# Designing a minibinder against the YlqD protein from Desulfuribacillus

The target surface here poses a mixed chemical problem. Leucines, a valine and a phenylalanine (L39, L46, V60, F64) offer greasy patches along the target's helices, but lysines, glutamates and glutamines sit among them, and a short loop (L55, D56, A57) lies at one end. A binder has to cover the greasy parts without leaving charged and polar neighbors poorly matched. Structures and binding verdicts alike are computed: each verdict rests on interface scores taken from predicted structures, not on any measurement.

Target sequence: MLIKRPVKVKMVMTPQLRKQLEAEYLGELQQIRLELEQLEFQNKKLVLEAKRKKLDAEQVNLKFKKEKQTRLSRLERLEIRIKEYLKLPDDVEIIHSTVDSYVNVKVGDKWDTLVEGVEIVLKDGIVVEIRN

The starting minibinder has 67 residues, with three helices in its predicted fold. Helix 1 supplies much of the modelled interface.

Starting design: MRRRRRITRRELRRFLERYRFLREVVEALAASSGGDDGEDIEDLLAFMYQANQAFQAAVFGDDDDDD

Predicted structure:
């Protein structure tokens, strides 16, 4: 009987990977900043229209404040993560993703041995090690 | 067809996310006013949709370049 077994995909820290991670961080930062600018624009516009229609403009401010805080929280977590990764020396491994593999289960197998994870290590996009 | 600039997957996802959020805010406004006037909801959504389109044009630049 085949069952799924997770495989951790790790990447070796290299100068090339550092540049890639920095570029990805800056791109995501720029997108979040643009989203915040748009939220601020929409916040002002809807407040003015709500006031014109004599609706609760303060509720608009509260809803937008919460949405902006969600974006700021995502940015903070992203910044923490990238700073931790960029402090690592070259040749250190970082966790990239998890993929599925398959293993046969038979009567008599030891369960813990069957579900023990497998690791694949990448260096600049090339599989350099498979750990069982 | 005059649309020359391709929107990225991130821009599309961000646009759809903002539209859902704007609808939520407008619906909350209608609930707090004590009226169930669907016309006010539609008017506010249309206003905010047009404002959002204007913002998108200003930020990304309208690529309706007439040479």
């Amino acid at each position: 009987m085949l069952i799924k077994r997770p495989v951790k995909v790790k990447m070796v820290m290299t100068p090339q990977l550092r540049k890639q991670l920095e570029a990805e961080y800056l791109g995501e930062l720029q997108q979040i900043r643009l989203e915040l600018e748009q939220l601020e624009f929409q916040n002002k516009k809807l407040v003015l229209e709500a006031k014109r229609k004599k609706l609760d403009a303060e509720q608009v401010n509260l809803k937008f404040k919460k949405e902006k805080q969600t974006r700021l929280s995502r940015l903070e977590r992203l910044e923490i993560r990238i700073k931790e990764y960029l402090k690592l020396p070259d040749d250190v491994e970082i966790i990239h993703s998890t993929v599925d593999s398959y293993v046969n289960v038979k009567v008599g197998d030891k369960w813990d041995t069957l579900v023990e994870g497998v690791e694949i290590v990448l260096k600049d996009g090339i599989v350099v090690e498979i750990r069982n | 067809m005059r649309r020359r600039r391709r929107i990225t997957r991130r821009e599309l996802r961000r646009f759809l996310e903002r539209y859902r959020f704007l609808r939520e805010v407008v619906e909350a406004l209608a609930a707090s006013s004590g009226g169930d006037d669907g016309e006010d909801i539609e008017d506010l959504l249309a206003f905010m949709y047009q404002a959002n389109q204007a913002f998108q044009a200003a930020v990304f630049g309208d690529d309706d370049d007439d040479d």

Each round tried one or more replacements on the best design so far, called the baseline.

1. The first replacement was V25A, in the binder's helix 1. V25 had packed against the target's L46, V60, K63 and F64. The change was predicted to diminish binding, so V25 stayed. A25 kept only the contact with K63, and the binder's F21 also lost its hold on K63. The smaller side chain probably covered too little of the greasy surface.

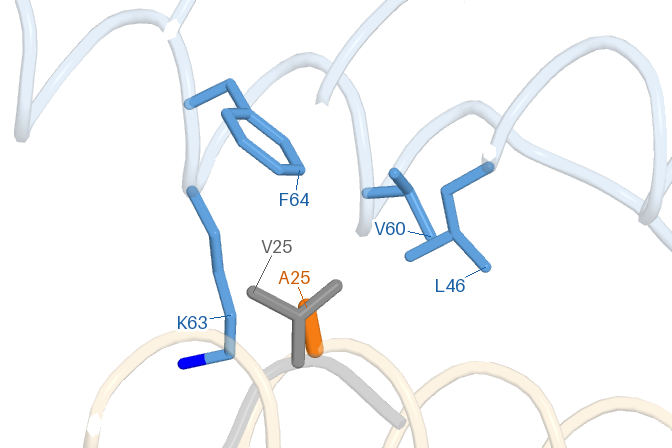
V25A, with the old side chain in gray, the new one in orange and the target's L46, V60, K63 and F64 in blue. Only one of the repeated predictions is pictured each time, with dashes for its possible hydrogen bonds; the text goes by what most predictions agree on, which may be fewer bonds.

2. Next came L22F, also in helix 1, where L22 had rested on the target's Q42. The variant was a poorer predicted binder, and the baseline was kept. F22 still met Q42, but the binder's S32 lost its hydrogen bond to Q59 and M48 its contact with K45. The larger ring may have been too bulky here, though new contacts to K53 and L46 formed elsewhere.

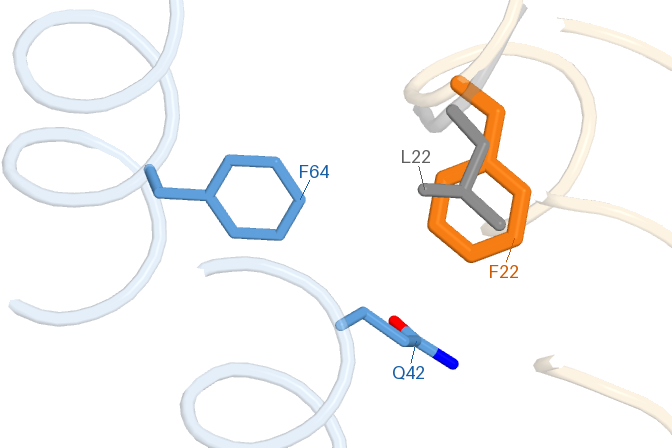
L22F beside the target's Q42 and F64.

3. This round combined A28V, S33D and Q56M. In the baseline all three residues made only slight contact: A28 with the target's Q59 and K63, S33 with L55, and Q56 with Q38. Together the replacements were predicted to diminish binding, and none was carried forward. V28 and D33 settled more firmly on those same neighbors, while M56 held nothing steadily. The whole pose moved, however, and V25 lost V60 and K63. That lost greasy contact may have outweighed two new salt bridges, from E17 to R74 and from R20 to E67, but the round can't say which replacement was at fault.

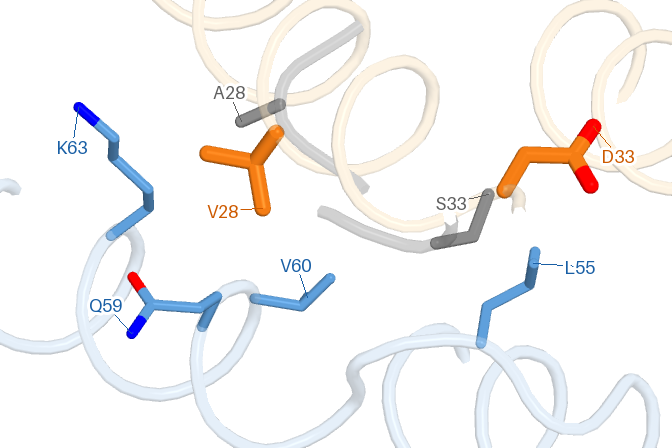
A28V and S33D near the target's L55, Q59, V60 and K63.

4. R14P, N52Q and F55L were made together. R14 had lightly touched the target's Q31 and E35, N52 had hydrogen-bonded to Q38 and Q42, and F55 had packed on E37, Q38 and F41. Predicted binding fell sharply, and the baseline stood. The model gave no dependable placement for the variant, so its contacts can't be compared. Proline tends to disrupt helices, which makes R14P a reasonable suspect, but not a proven one.

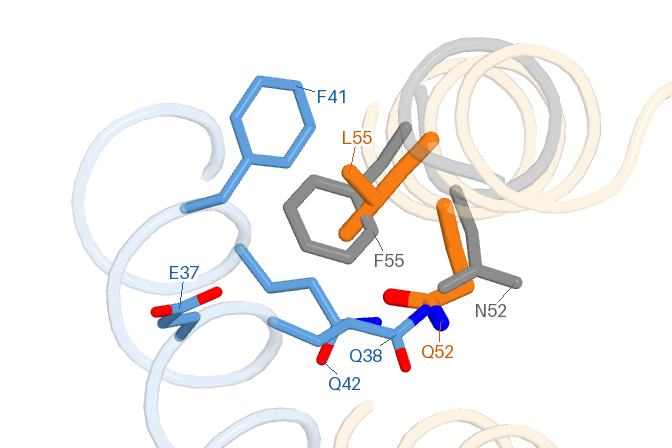
F55L and N52Q laid onto the earlier design's pose, with the target's E37, Q38, F41 and Q42.

5. F60Y, in helix 3, changed a residue that had packed on the target's L34. Predicted binding was essentially unchanged, and F60 was retained. Y60 kept the L34 contact. Both side chains are aromatic and similar in size, which probably explains the tie.

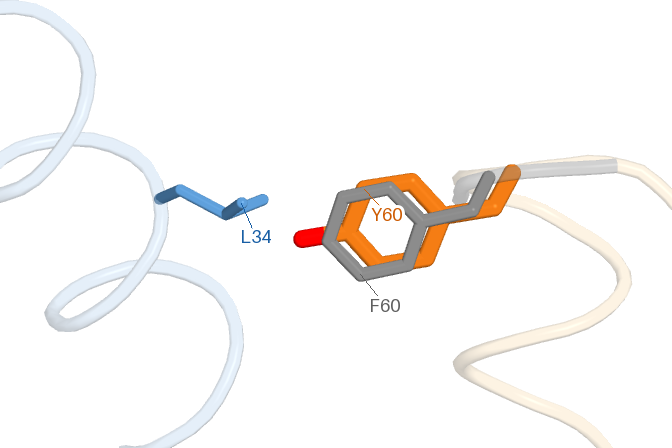
F60Y against the target's L34.

6. L29F, F47Y and Q56M were tried as a set. L29 had packed on the target's L55, D56 and V60, F47 on K45 and E49, and Q56 had only brushed Q38. The set was a far poorer predicted binder and was dropped. With no trustworthy pose, the contacts offer no explanation. The extra bulk of F29 is one possible cause, but the three changes can't be separated.

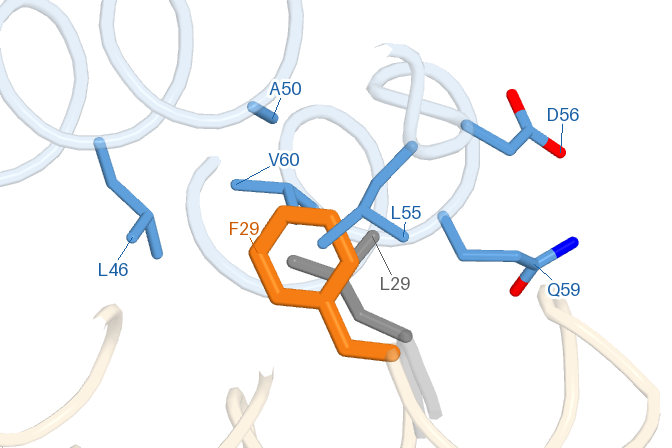
L29F near the target's L46, A50, L55, D56, Q59 and V60.

7. R18Q, A28D and N52Q came together. R18 had packed on the target's E35 and Q38 and hydrogen-bonded to Q38, A28 had grazed Q59 and K63, and N52 had hydrogen-bonded to Q38 and Q42. The result was a draw, so the baseline did not change. Q18 kept its old contacts and added a hydrogen bond to the backbone of E35, Q52 preserved both of N52's bonds, and D28 formed a salt bridge with K63. Meanwhile V25 lost V60 and F60 lost L34, so gains and losses may have roughly cancelled.

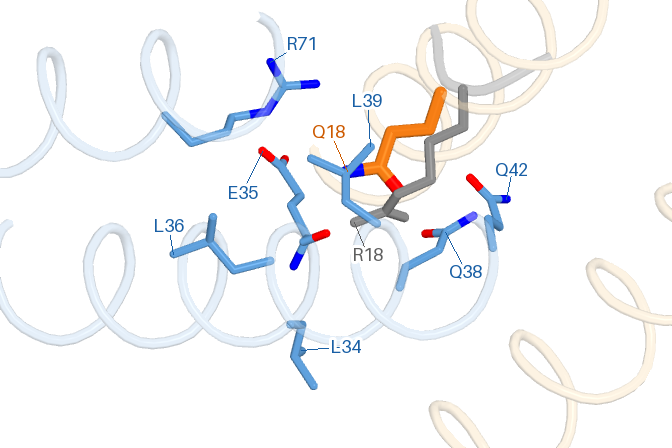
R18Q among the target's L34, E35, L36, Q38, L39, Q42 and R71.

8. L29R, M48D and F55N put charged or polar groups in place of greasy ones. L29 had packed on the target's L55, D56 and V60, M48 on Q42, K45 and L46, and F55 on E37, Q38 and F41. Binding was predicted to drop steeply, and all three were discarded. No reliable pose came back. Losing three greasy side chains at once is the likely problem, though their shares are unknown.

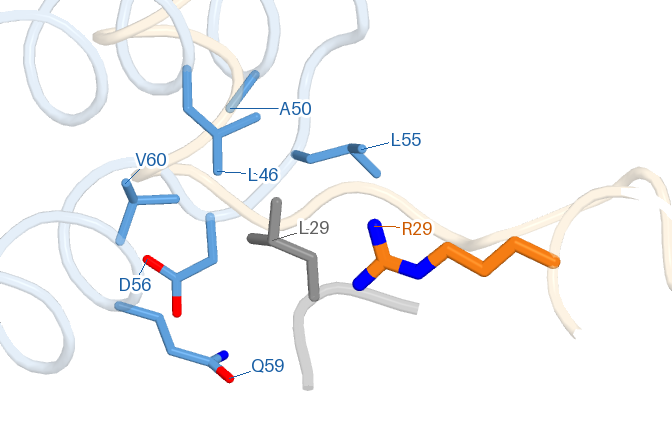
L29R laid onto the earlier design's pose, with the target's L46, A50, L55, D56, Q59 and V60.

9. F21E tested a single position in helix 1. F21 had packed on the target's L39, K63, F64 and E67. This was a much poorer predicted binder, and F21 remained. The variant's pose was too uncertain to read contacts from. Glutamate lacks the greasy ring that had covered L39 and F64, which probably accounts for much of the fall.

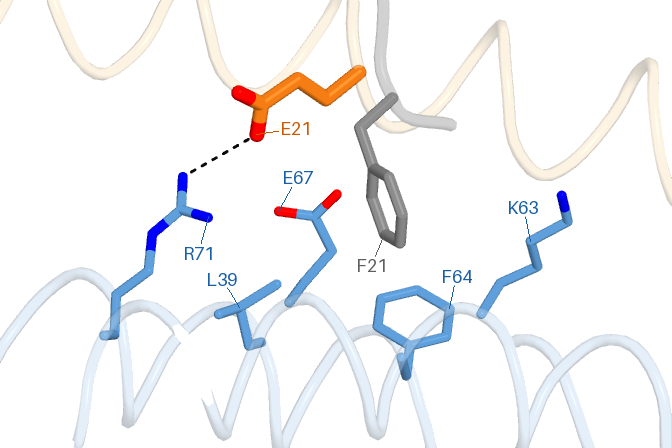
F21E near the target's L39, K63, F64, E67 and R71.

10. R10M, R14Y and R18E removed three positive charges from helix 1. R10 had lightly touched the target's E28, R14 had brushed Q31 and E35, and R18 had packed on E35 and Q38 with a hydrogen bond to Q38. Predicted binding barely moved, and the arginines stayed. M10 found no steady partner, but Y14 packed on E35 and Q38 and bonded to Q38, while E18 bonded to both Q38 and Q42. Glutamines can pair with many polar groups, which may be why the swap was tolerated.

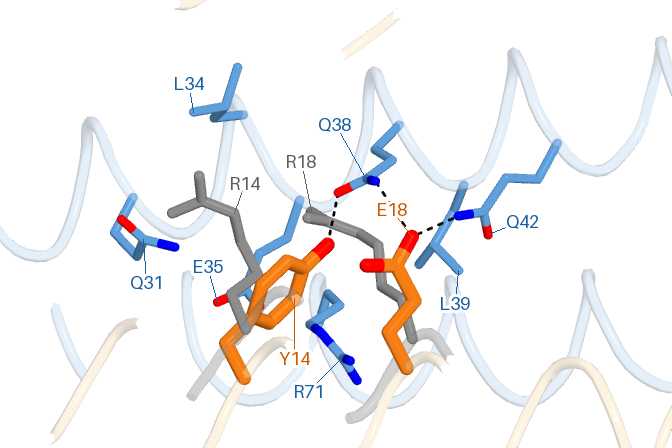
R14Y and R18E among the target's Q31, L34, E35, Q38, L39, Q42 and R71.

11. E24R, M48L and Q56Y were combined. E24 had no steady contact, M48 had packed on the target's Q42, K45 and L46, and Q56 had just reached Q38. Together they were predicted to diminish binding, leaving the baseline in place. The variant's placement was unreliable, so nothing in the contacts explains the loss or singles out a cause.

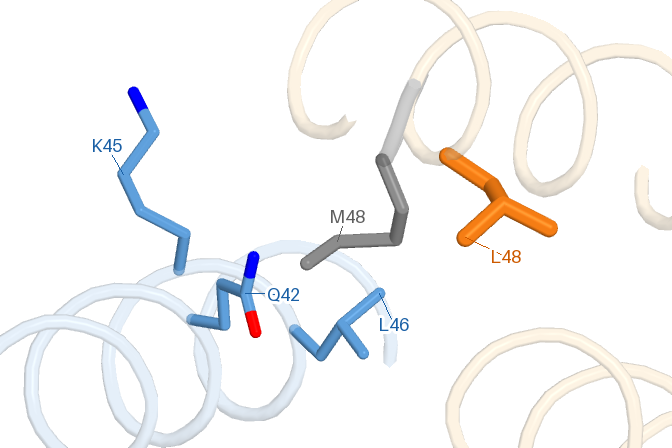
M48L near the target's Q42, K45 and L46.

12. F21M returned to the residue that packed on the target's L39, K63, F64 and E67, this time with a greasy replacement. Predicted binding again fell a long way, and F21 was kept. Contacts could not be read with confidence. Since methionine is greasy but not aromatic, the ring itself seems to matter, in keeping with the F21E result.

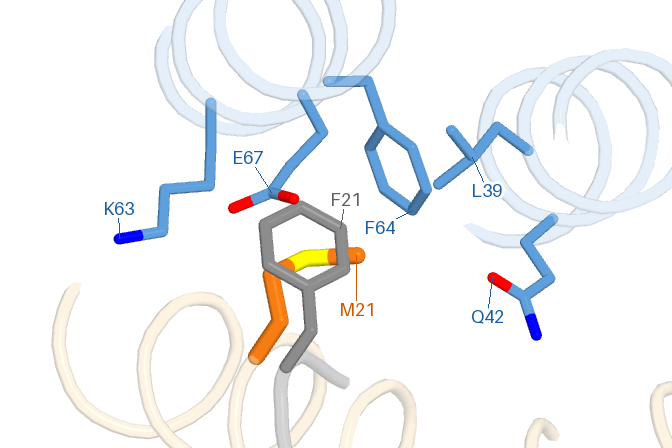
F21M beside the target's L39, Q42, K63, F64 and E67.

13. L22V trimmed the helix 1 residue that rested on the target's Q42. It was a better predicted binder, and V22 joined the baseline. V22 still packed on Q42, and the binder's L29 gained contact with Q59. A slimmer side chain may suit this spot, which agrees with the poorer showing of the bulkier F22.

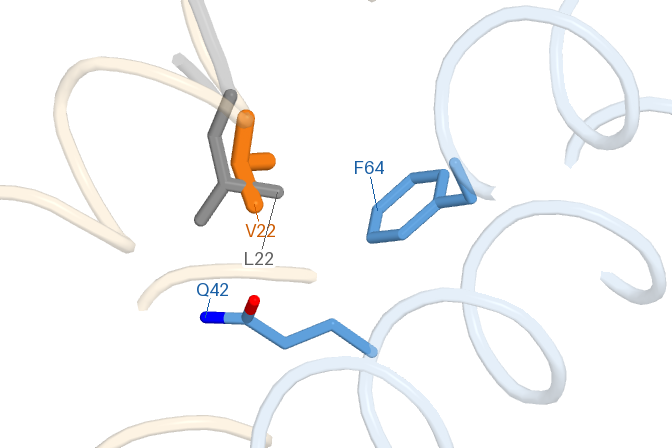
L22V beside the target's Q42 and F64.

14. L29Y was tried on the V22 baseline, where L29 packed on the target's D56, Q59 and V60. The replacement was predicted to weaken binding severely, so L29 stayed. No confident placement emerged. Tyrosine is larger and carries a polar hydroxyl, and either trait could be a poor match here.

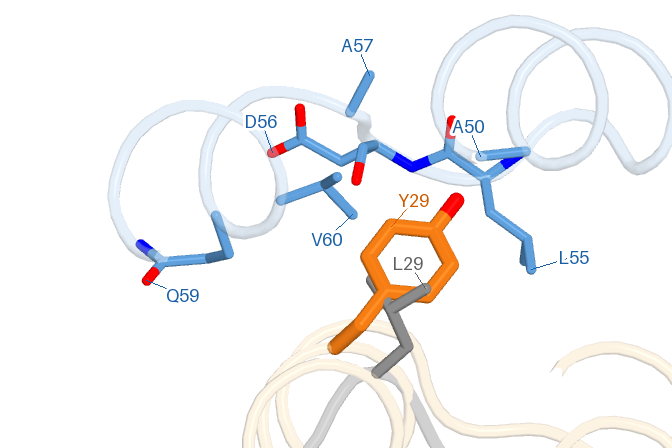
L29Y near the target's A50, L55, D56, A57, Q59 and V60.

15. S33N, G35I and A51D were introduced together. S33 had only skimmed the target's L55, G35 had touched nothing steadily, and A51 had packed on F41 and K45. The trio was predicted to boost binding, and all three replacements entered the baseline alongside V22. N33 packed on L55 and D56 and hydrogen-bonded to the backbone of D56, I35 packed on L55, and D51 made no steady contact. The pose shifted too: L29 gained L46, A50 and L55, while R10 and R14 lost salt bridges to E28 and E35. Added greasy contact around L55 probably helped, but credit can't be divided among the three.

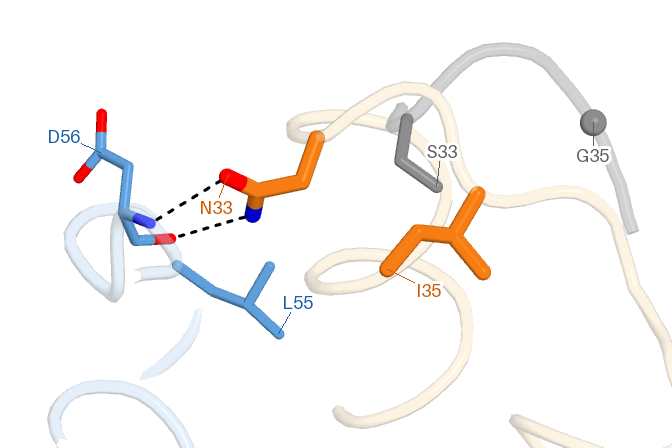
S33N and G35I near the target's L55 and D56.

16. V26A, I35L and Q50S were made on that new baseline. V26 had packed on the target's L46, I35 on L55, and Q50 had lightly touched K45. The outcome was level, so none was adopted. L35 still packed on L55 and S50 still grazed K45. A26 nearly lost L46, but V25 picked it up, which may have made up the difference.

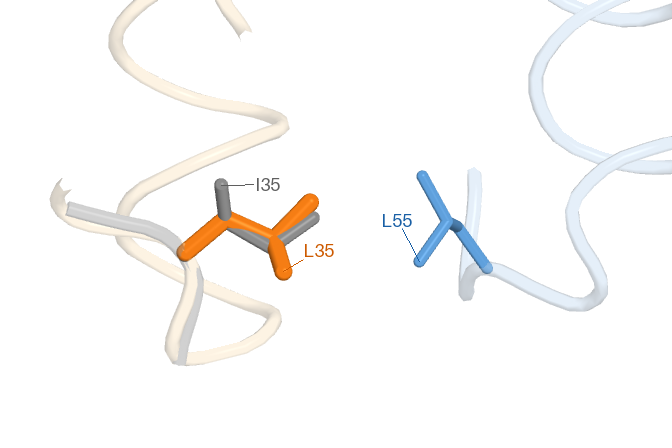
I35L against the target's L55.

The best design is therefore the one from round 15, carrying L22V, S33N, G35I and A51D. It is predicted to bind far better than the starting design, with a confident modelled interface.

Final design: MRRRRRITRRELRRFLERYRFVREVVEALAASNGIDDGEDIEDLLAFMYQDNQAFQAAVFGDDDDDD

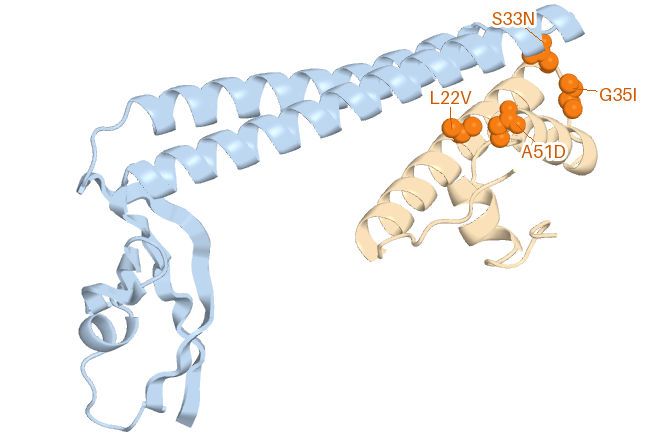
The whole final complex, with the target in pale blue, the binder in pale orange and the side chains that differ from the start as orange spheres.

What does this target want from a binder? The predictions most clearly favor a greasy stripe along helix 1. Position 21 needs phenylalanine, facing the target's L39, K63, F64 and E67; both glutamate and methionine cost a great deal there. Position 25 favors valine over the smaller alanine. Position 29 favors leucine: tyrosine alone was very costly, and phenylalanine and arginine each appeared in sets that failed badly. Position 22, over Q42, ranked valine above leucine and leucine above phenylalanine, so compact is better.

Near the target's L55 and D56, asparagine at 33 and isoleucine at 35 look useful, but they arrived together with A51D, so their separate worth is unknown. Leucine at 35 was tolerated within a set. Position 18, facing glutamines, accepted arginine, glutamine or glutamate in mixed sets, which suggests a polar side chain is enough. Position 60 took phenylalanine or tyrosine equally well.

The predictions advise against shrinking V25, replacing F21 or enlarging residue 22 or 29. Proline at 14 and polar groups at 48 and 55 are also doubtful, though they were seen only in failing sets. Nor should salt bridges be counted as progress by themselves: round 3 gained two and was still predicted to bind less well, while round 15 lost several and was predicted to bind better.